Designing a minibinder against a BON domain-containing protein

The target is a BON domain-containing protein from a Solirubrobacterales bacterium.

Target sequence: MFTNSHIEQPVRAALRRDRRIKRPDVIAVSVDEIGTVILRGAVGTLSERFAAAHDAREVEGVFEVVVDDLKVHPPIGFRRTDDEIRAAALQRLIGDARIRSTHIHVKVSHGHLTLTGYVREQSESAAAAEDVASLDGVVGVTNRIELH

Starting binder sequence: LSPEEIAEIRRLQRAYTKRFAEREKRYKAAQAGLAEQSPEVKSPPDGARQFRELERKYKERMKELSELL

Computed backbone of the complex, before any changes:
Amino acid sequence: MFTNSHIEQPVRAALRRDRRIKRPDVIAVSVDEIGTVILRGAVGTLSERFAAAHDAREVEGVFEVVVDDLKVHPPIGFRRTDDEIRAAALQRLIGDARIRSTHIHVKVSHGHLTLTGYVREQSESAAAAEDVASLDGVVGVTNRIELH
Amino acid sequence: LSPEEIAEIRRLQRAYTKRFAEREKRYKAAQAGLAEQSPEVKSPPDGARQFRELERKYKERMKELSELL
């Protein structure tokens, strides 16, 4: 079985190698005796949190990755209103050729973005969630897009 | 294997089982809450994929430990 040191350092290294993660050194990493990795701190976007979790899961010996305490905080001094976030989300979705549906709707409340509507392919739903998760100001995404 | 080594393997088996049971309980509670909120939706949530991956790893770890016994 891997020990704390045999997992913790490779996880830190994986985070440092990922260019999507802007500040890997402010992410605290701890590992328990069975290989549960806990990531704590903050990242600038929801997409960064997903990337950090993915990178940690790829490390040999990791059993589980917990990100409950890895918060999404947009950069200090930069702010977007919910209306600005909604507009950016719509623009990103319209520009994504992978998304054929014209029936996707966006609601934003306090940086939490909700996708509704319907698509014909699951890949369209996944692409929509991916597009909006990387937007500045988005702190969470609820995907309620239906398959028809 | 010494009695001490056997006891350590069994302790690790219990630690994995306890952690998996906690995550399974959390997953089932989230599934129940989702079913109450919405009509049937065919898209699996990201949580289902992550839970299935955790279940697979749990089974692998338990098998590895049992093979040492």
């Amino acid at each position: 079985m891997f020990t704390n040191s045999h997992i913790e350092q490779p996880v830190r290294a994986a985070l440092r190698r990922d260019r999507r993660i802007k500040r890997p050194d402010v992410i605290a990493v701890s590992v328990d005796e069975i290989g549960t990795v806990i990531l704590r701190g903050a990242v600038g976007t929801l997409s960064e949190r997903f990337a950090a979790a993915h990178d940690a899961r790829e490390v040999e010996g990791v059993f589980e990755v917990v990100v409950d305490d890895l918060k999404v905080h947009p950069p200090i001094g930069f702010r977007r209103t919910d209306d600005e976030i909604r507009a950016a989300a719509l623009q990103r979705l319209i520009g994504d050729a992978r998304i054929r549906s014209t029936h996707i709707h966006v609601k934003v409340s306090h940086g939490h973005l909700t996708l509704t509507g319907y698509v014909r392919e699951q890949s369209e739903s996944a692409a929509a969630a991916e597009d909006v998760a990387s937007l500045d100001g988005v702190v969470g995404v609820t995907n309620r897009i239906e398959l028809h | 294997l010494s009695p001490e080594e056997i006891a350590e393997i069994r302790r690790l088996q219990r630690a994995y089982t306890k952690r998996f049971a906690e995550r399974e309980k959390r997953y089932k509670a989230a599934q129940a809450g989702l079913a109450e909120q919405s009509p049937e939706v065919k898209s699996p949530p990201d949580g289902a994929r992550q839970f299935r991956e955790l279940e697979r790893k749990y089974k692998e770890r338990m098998k590895e430990l049992s093979e040492l016994l």

The structures and binding effects described here are plausible, but all are computed rather than measured.

The first design makes two swaps in the starting binder, Glu40 to Asp in the loop and Leu54 to Val in helix 2. Glu40 has no lasting contact with the target, while Leu54 rests against the target's Phe63 and Glu64. Against the target, the pair makes for a far better predicted binder. The pose shifts, Asp40 forms a salt bridge with target Arg57 and lies against Val67, and Val54 keeps Phe63. The binder's Lys42, Pro45 and Gln50 also reach target Phe50, Gln122 and Arg57, respectively. The shorter acid may help seat the loop, although neither swap can be credited alone. This design becomes the template.

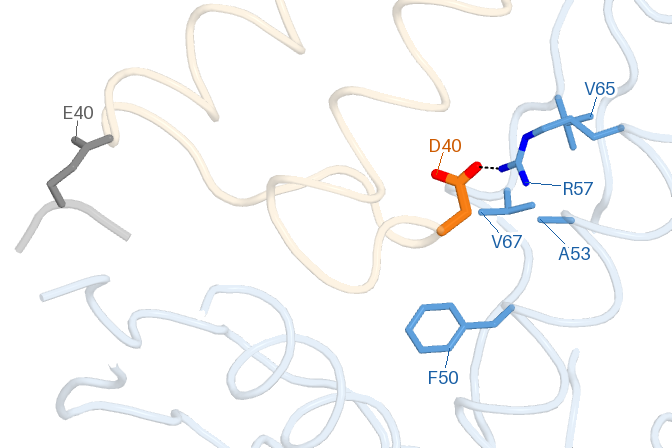
Glu40 to Asp, with the old binder laid onto the new pose, showing the old side chain in gray, the new one in orange, and target Phe50, Ala53, Arg57, Val65 and Val67 in blue. Throughout, dashed lines are the polar contacts of just the one model drawn; the text goes by what most predictions agree on, which may be fewer bonds.

Pro45 to Ser changes a residue near the start of helix 2 that leans on target Gln122. Judged against the template, it confers essentially no change in predicted binding. Serine keeps the contact and adds a hydrogen bond to Gln122, but binder Gln50 stops packing against target Arg57. An exposed hydrogen bond competes with water and may be worth little. The template stays.

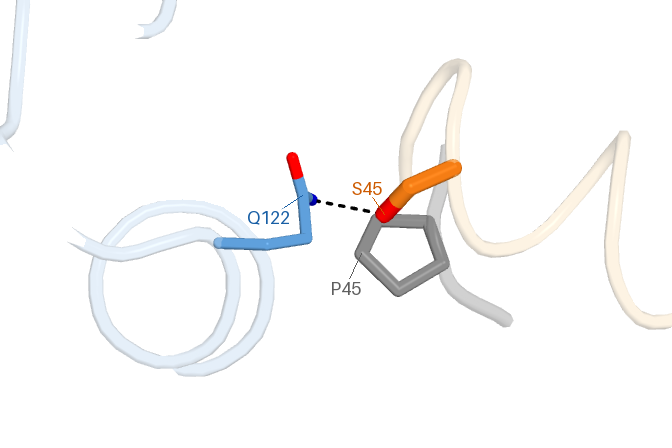
Pro45 to Ser beside target Gln122.

Arg19 to Asn alters a helix 1 residue that lies across target Ile34, Thr36, Phe63 and Glu64, forming a salt bridge with the last. Following this swap, the complex is predicted to be far less stable. No reliable pose emerges. Asparagine is short and neutral, so it probably supplies neither the reach across that patch nor the charge that Glu64 favors.

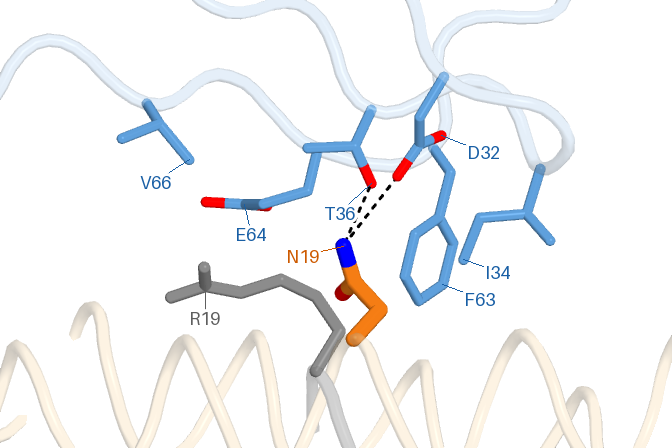
Arg19 to Asn among target Asp32, Ile34, Thr36, Phe63, Glu64 and Val66.

Earlier in helix 1, Arg11 to Tyr replaces the salt-bridge partner of target Glu33. The mutation severely compromises predicted affinity, and the binder can no longer be placed with confidence. A neutral ring presumably cannot stand in for the charge pair.

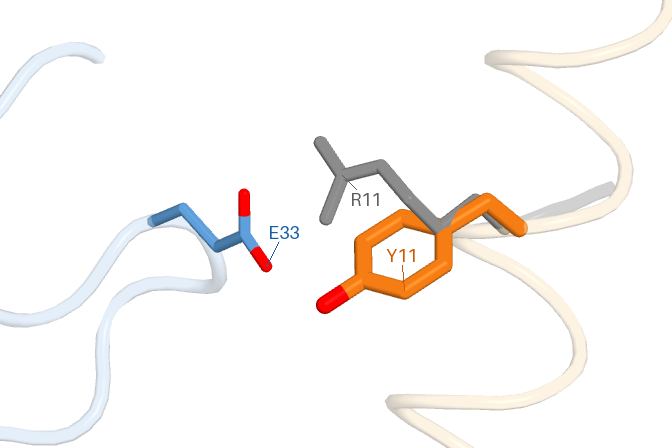
Arg11 to Tyr near target Glu33, with the variant laid onto the template's pose.

In the loop, Pro39 to Ser replaces a ring that sits against target Asp68. Relative to the template, this is expected to be detrimental to binding. Ser39 finds no stable partner and the pose moves. Binder Val41 now meets target Arg49 and His112, and binder Ser43 hydrogen-bonds to Asp68, but Asp40 lets go of target Arg57 and Val67, and Lys42 leaves target Phe50. Proline's rigidity probably holds the loop in its more useful shape.

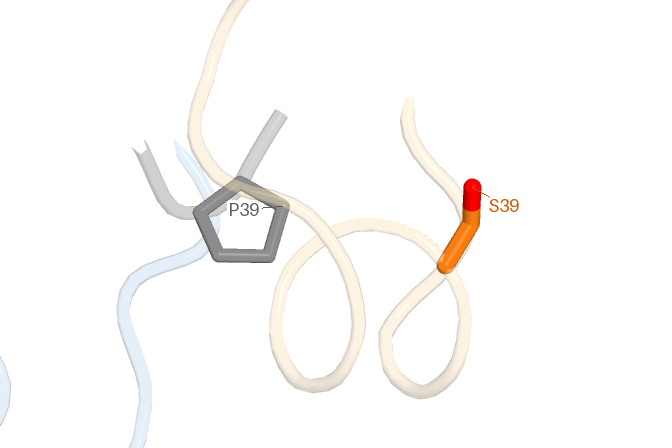
Pro39 to Ser, with the old binder laid onto the new pose and no target residue near enough to draw.

Arg19 to Ile returns to the binder arginine that covers the target's Ile34 and Phe63 patch and pairs with Glu64. Basically, it pushes predicted binding sharply downward, again without a dependable pose. A hydrophobic side chain fails here as the polar one does, suggesting that the site needs arginine's length, its charge, or both.

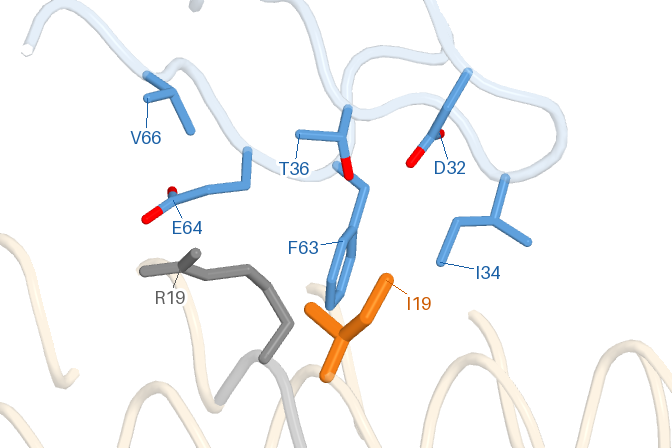
Arg19 to Ile among target Asp32, Ile34, Thr36, Phe63, Glu64 and Val66.

Pro45 to Ala revisits the helix 2 contact with target Gln122. Against the target, this makes for a better predicted binder. Alanine still touches Gln122, and binder Glu36 gains a salt bridge with target Arg144, while Gln50 again loses its packing against target Arg57. Alanine favors a helix more than serine does, so it may settle the start of helix 2 and the adjoining loop. This design is the new template.

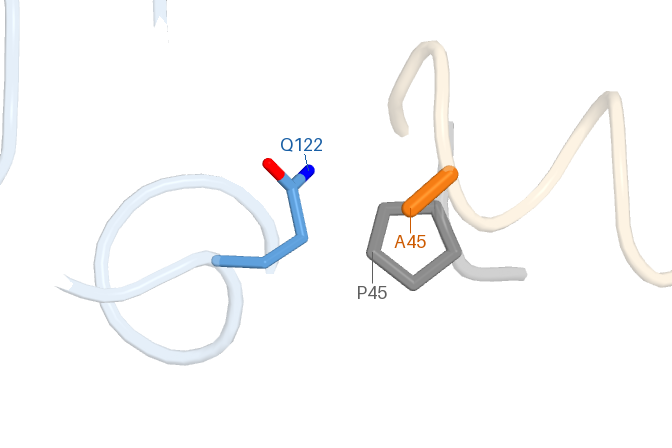
Pro45 to Ala beside target Gln122.

Asp40 to Lys reverses the charge of the loop residue that pairs with target Arg57 and nestles against Ala53 and Val67. Judged against the template, it confers greatly diminished binding in the prediction. The pose shifts and Lys40 holds no steady contact. Binder Glu36 loses target Thr142 and Arg144, and binder Pro39 loses target Arg49. Repulsion from Arg57 is a likely cause, which argues for an acid at this position.

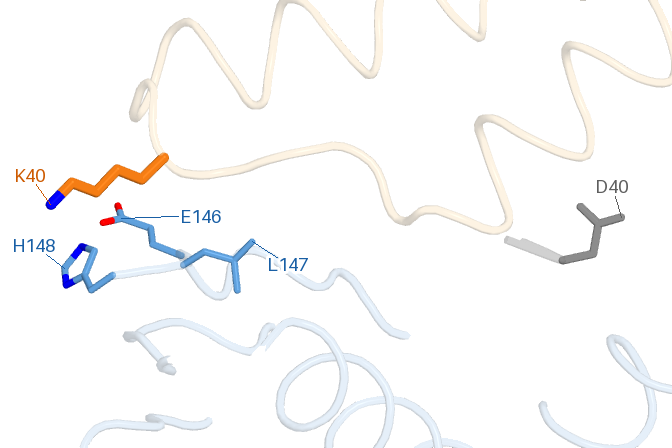
Asp40 to Lys, with the old binder laid onto the new pose and target Glu146, Leu147 and His148 drawn.

Pro44 to His changes a residue at the head of helix 2 that only grazes target Asn143. Following the swap, the modelled complex is less stable. Histidine merely brushes target Gln122, so the contacts do not explain the loss. Proline may matter for the turn into the helix.

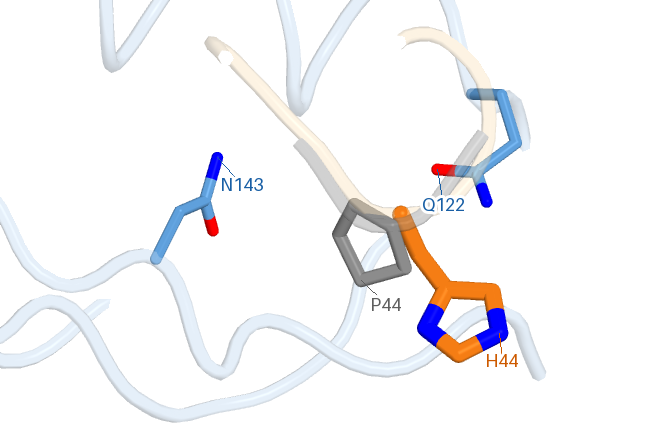
Pro44 to His near target Gln122 and Asn143.

Val41 to Gly removes a loop side chain that makes only glancing contact with target Phe50. The mutation badly compromises predicted affinity. Glycine has no persistent contact, and although binder Gln37 gains a hydrogen bond to the backbone of target Asn143, Glu36 loses target Thr142 and Arg144, and Pro39 loses target Asp68. Glycine's flexibility probably loosens the whole loop, so a residue can matter while hardly touching the target.

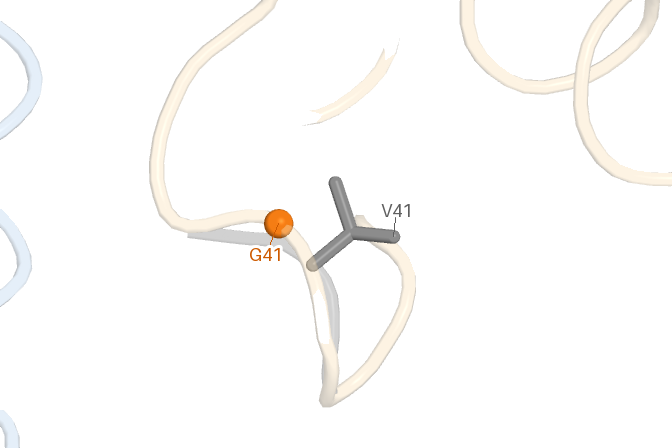
Val41 to Gly, with no target residue near enough to draw.

In helix 2, Tyr58 to Leu replaces a ring that lies against target Phe63. Relative to the template, the swap is predicted to be detrimental to binding. Leucine still reaches Phe63, so there is no lost partner to blame. Perhaps a broad aromatic side chain fits the phenylalanine better.

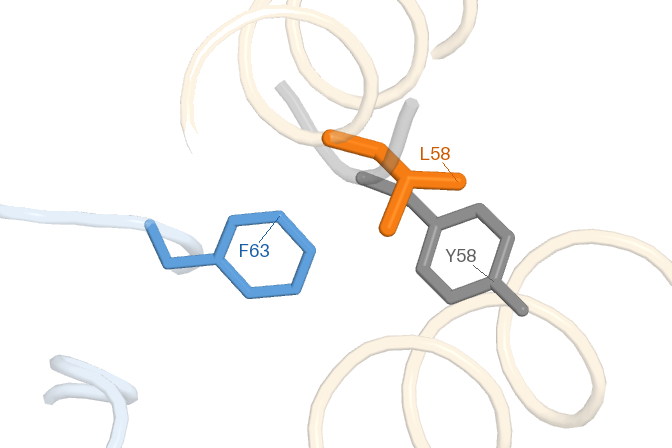
Tyr58 to Leu beside target Phe63.

The next design combines Arg11 to Lys in helix 1 with Ser43 to Gln in the loop. Arg11 pairs with target Glu33, while Ser43 just skims target Ser125 and Asn143. Basically, the two swaps push predicted binding downward. Gln43 hydrogen-bonds to target Gln122 and Ser125 and touches Ala126, but Lys11 fails to hold Glu33, and binder Glu36 loses its hydrogen bond to target Thr142. Blaming the lost salt bridge would fit the tyrosine result at position 11, though the two swaps cannot be separated.

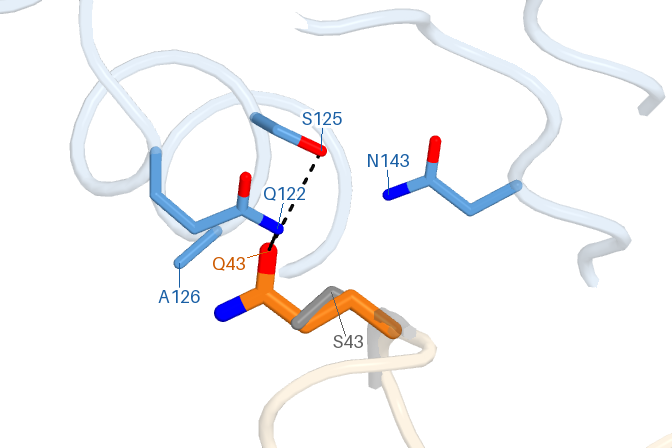
Ser43 to Gln among target Gln122, Ser125, Ala126 and Asn143.

Tyr16 to Phe takes the hydroxyl off a helix 1 residue that rests on target Ile34 and Phe63 and hydrogen-bonds to the Ile34 backbone. The mutation essentially spares predicted affinity. The ring keeps its packing without the hydrogen bond, so it seems to be the useful part. Binder Arg61 also loses its bond to the backbone of target Gly61, and Glu36 its salt bridge to target Arg144, which cautions against crediting that bridge for the Ala45 gain. The template keeps tyrosine.

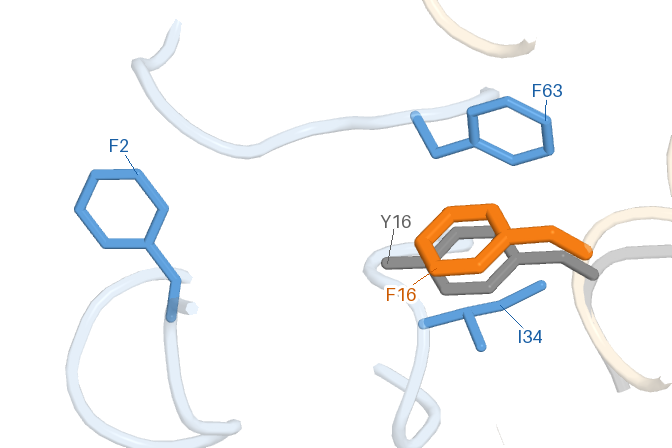
Tyr16 to Phe among target Phe2, Ile34 and Phe63.

Arg23 to Met in helix 1 comes together with Val54 to Thr in helix 2. Arg23 lies along target Glu64 and forms a salt bridge with it, while Val54 touches target Phe63. Against the target, the pair makes for a worse predicted binder. Both new residues keep their neighbors, but methionine cannot make the salt bridge, and threonine brings a hydroxyl to a hydrophobic contact. Either could account for the loss.

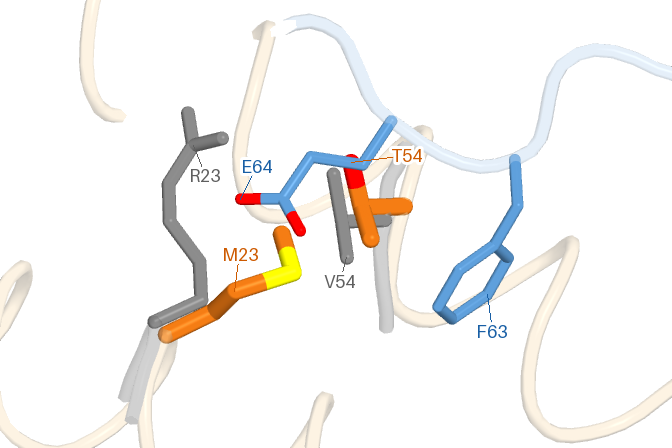
Arg23 to Met and Val54 to Thr beside target Phe63 and Glu64.

Pro39 to Tyr changes the loop proline, which in this template sits against target Arg49, Val67 and Asp68. Judged against the template, it confers much weaker predicted binding, and no trustworthy pose results. As with serine, the backbone loses its restraint, and the large ring may also crowd the site.

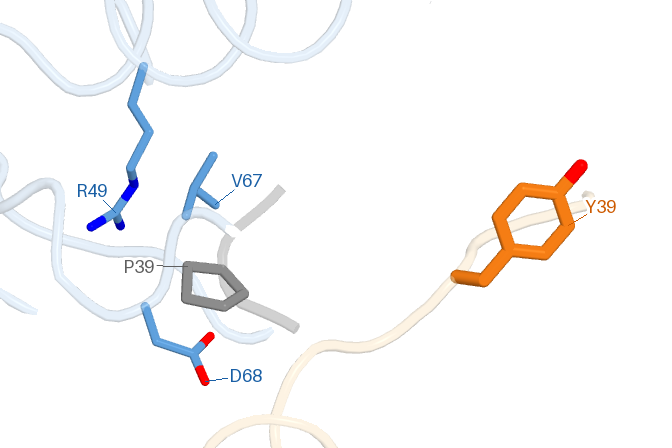
Pro39 to Tyr near target Arg49, Val67 and Asp68, with the variant laid onto the template's pose.

Another design pairs Arg26 to Lys in helix 1 with Lys42 to Tyr in the loop. Arg26 forms a salt bridge with target Asp68. Lys42 lies against target Phe50, pairs with Glu130 and hydrogen-bonds through its backbone to Asn143. Following these swaps, the complex is predicted to be less stable. Lys26 keeps its bridge, while Tyr42 keeps the packing and backbone bond and adds target Ala129, but gives up the charge pair. Binder Gln37 gains the Asn143 backbone, while Glu36 loses target Thr142 and Arg144, and Pro39 loses Asp68. The missing Glu130 bridge is a plausible cause, but the swap at 26 may contribute.

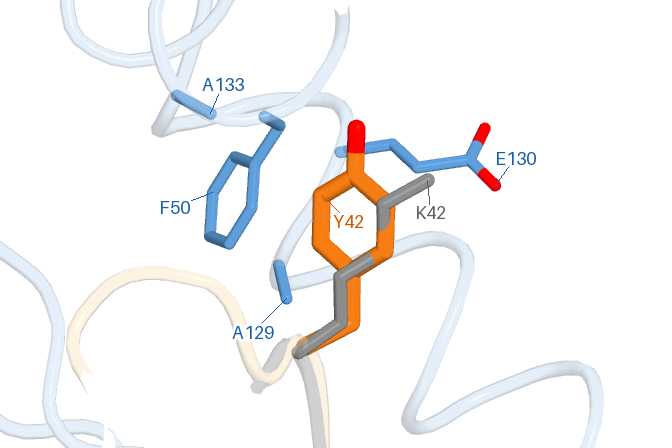
Lys42 to Tyr among target Phe50, Ala129, Glu130 and Ala133.

Tyr16 to Ile with Lys42 to His changes both the helix 1 ring on target Ile34 and Phe63 and the loop lysine that engages target Phe50, Glu130 and Asn143. Together the mutations severely compromise predicted affinity. Ile16 retains the packing without the hydrogen bond, and His42 keeps only Phe50. Binder Gln50 regains its packing against target Arg57, but binder Arg23 comes close to that like charge, and Pro39 loses target Val67. Since Phe16 manages without the hydrogen bond, the likelier causes are the missing aromatic ring, the lost lysine contacts, or both.

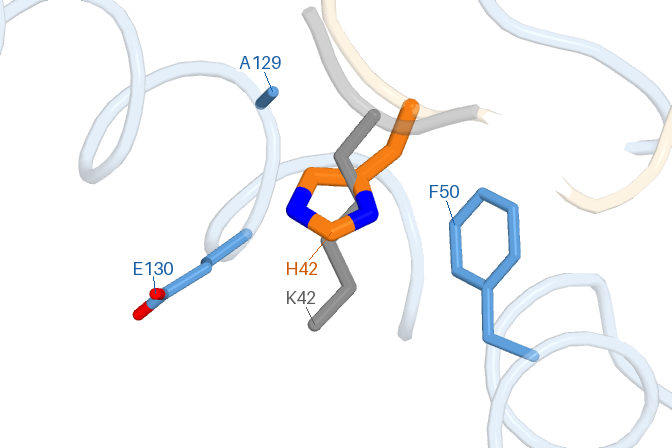
Lys42 to His among target Phe50, Ala129 and Glu130.

The best design overall carries Glu40 to Asp, Pro45 to Ala and Leu54 to Val. It is predicted to bind far better than the starting binder, and its interface is modelled with confidence.

Final binder sequence: LSPEEIAEIRRLQRAYTKRFAEREKRYKAAQAGLAEQSPDVKSPADGARQFREVERKYKERMKELSELL

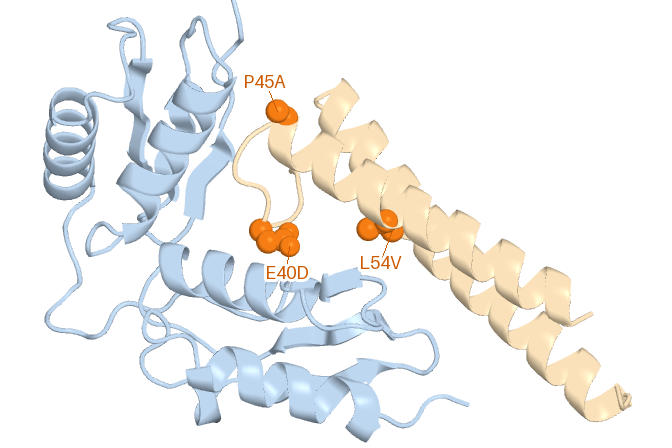
The whole final complex, with the target in pale blue, the binder in pale orange and the side chains that differ from the start as orange spheres.

The predictions favor a binder that covers the target's hydrophobic Ile34 and Phe63 patch and matches the charges around it. On the binder, that means an aromatic ring at 16, where tyrosine and phenylalanine do about equally well, tyrosine rather than leucine at 58, and probably a small hydrophobic residue at 54. Along helix 1 they favor arginines, with Arg11 facing target Glu33, Arg19 and Arg23 facing Glu64, and Arg26 facing Asp68. The evidence is firmest for 11 and 19, since 23 and 26 change only alongside other swaps.

In the binder's loop, the predictions favor Asp40 against target Arg57 and probably Lys42 between target Phe50 and Glu130. Binder Pro39, Val41 and Pro44 appear to hold this segment in shape, and alanine is the best of the residues tried at 45. The things to avoid are removing or reversing the paired charges, putting glycine at 41, replacing the prolines at 39 and 44, and assuming that a new hydrogen bond will pay for a lost salt bridge.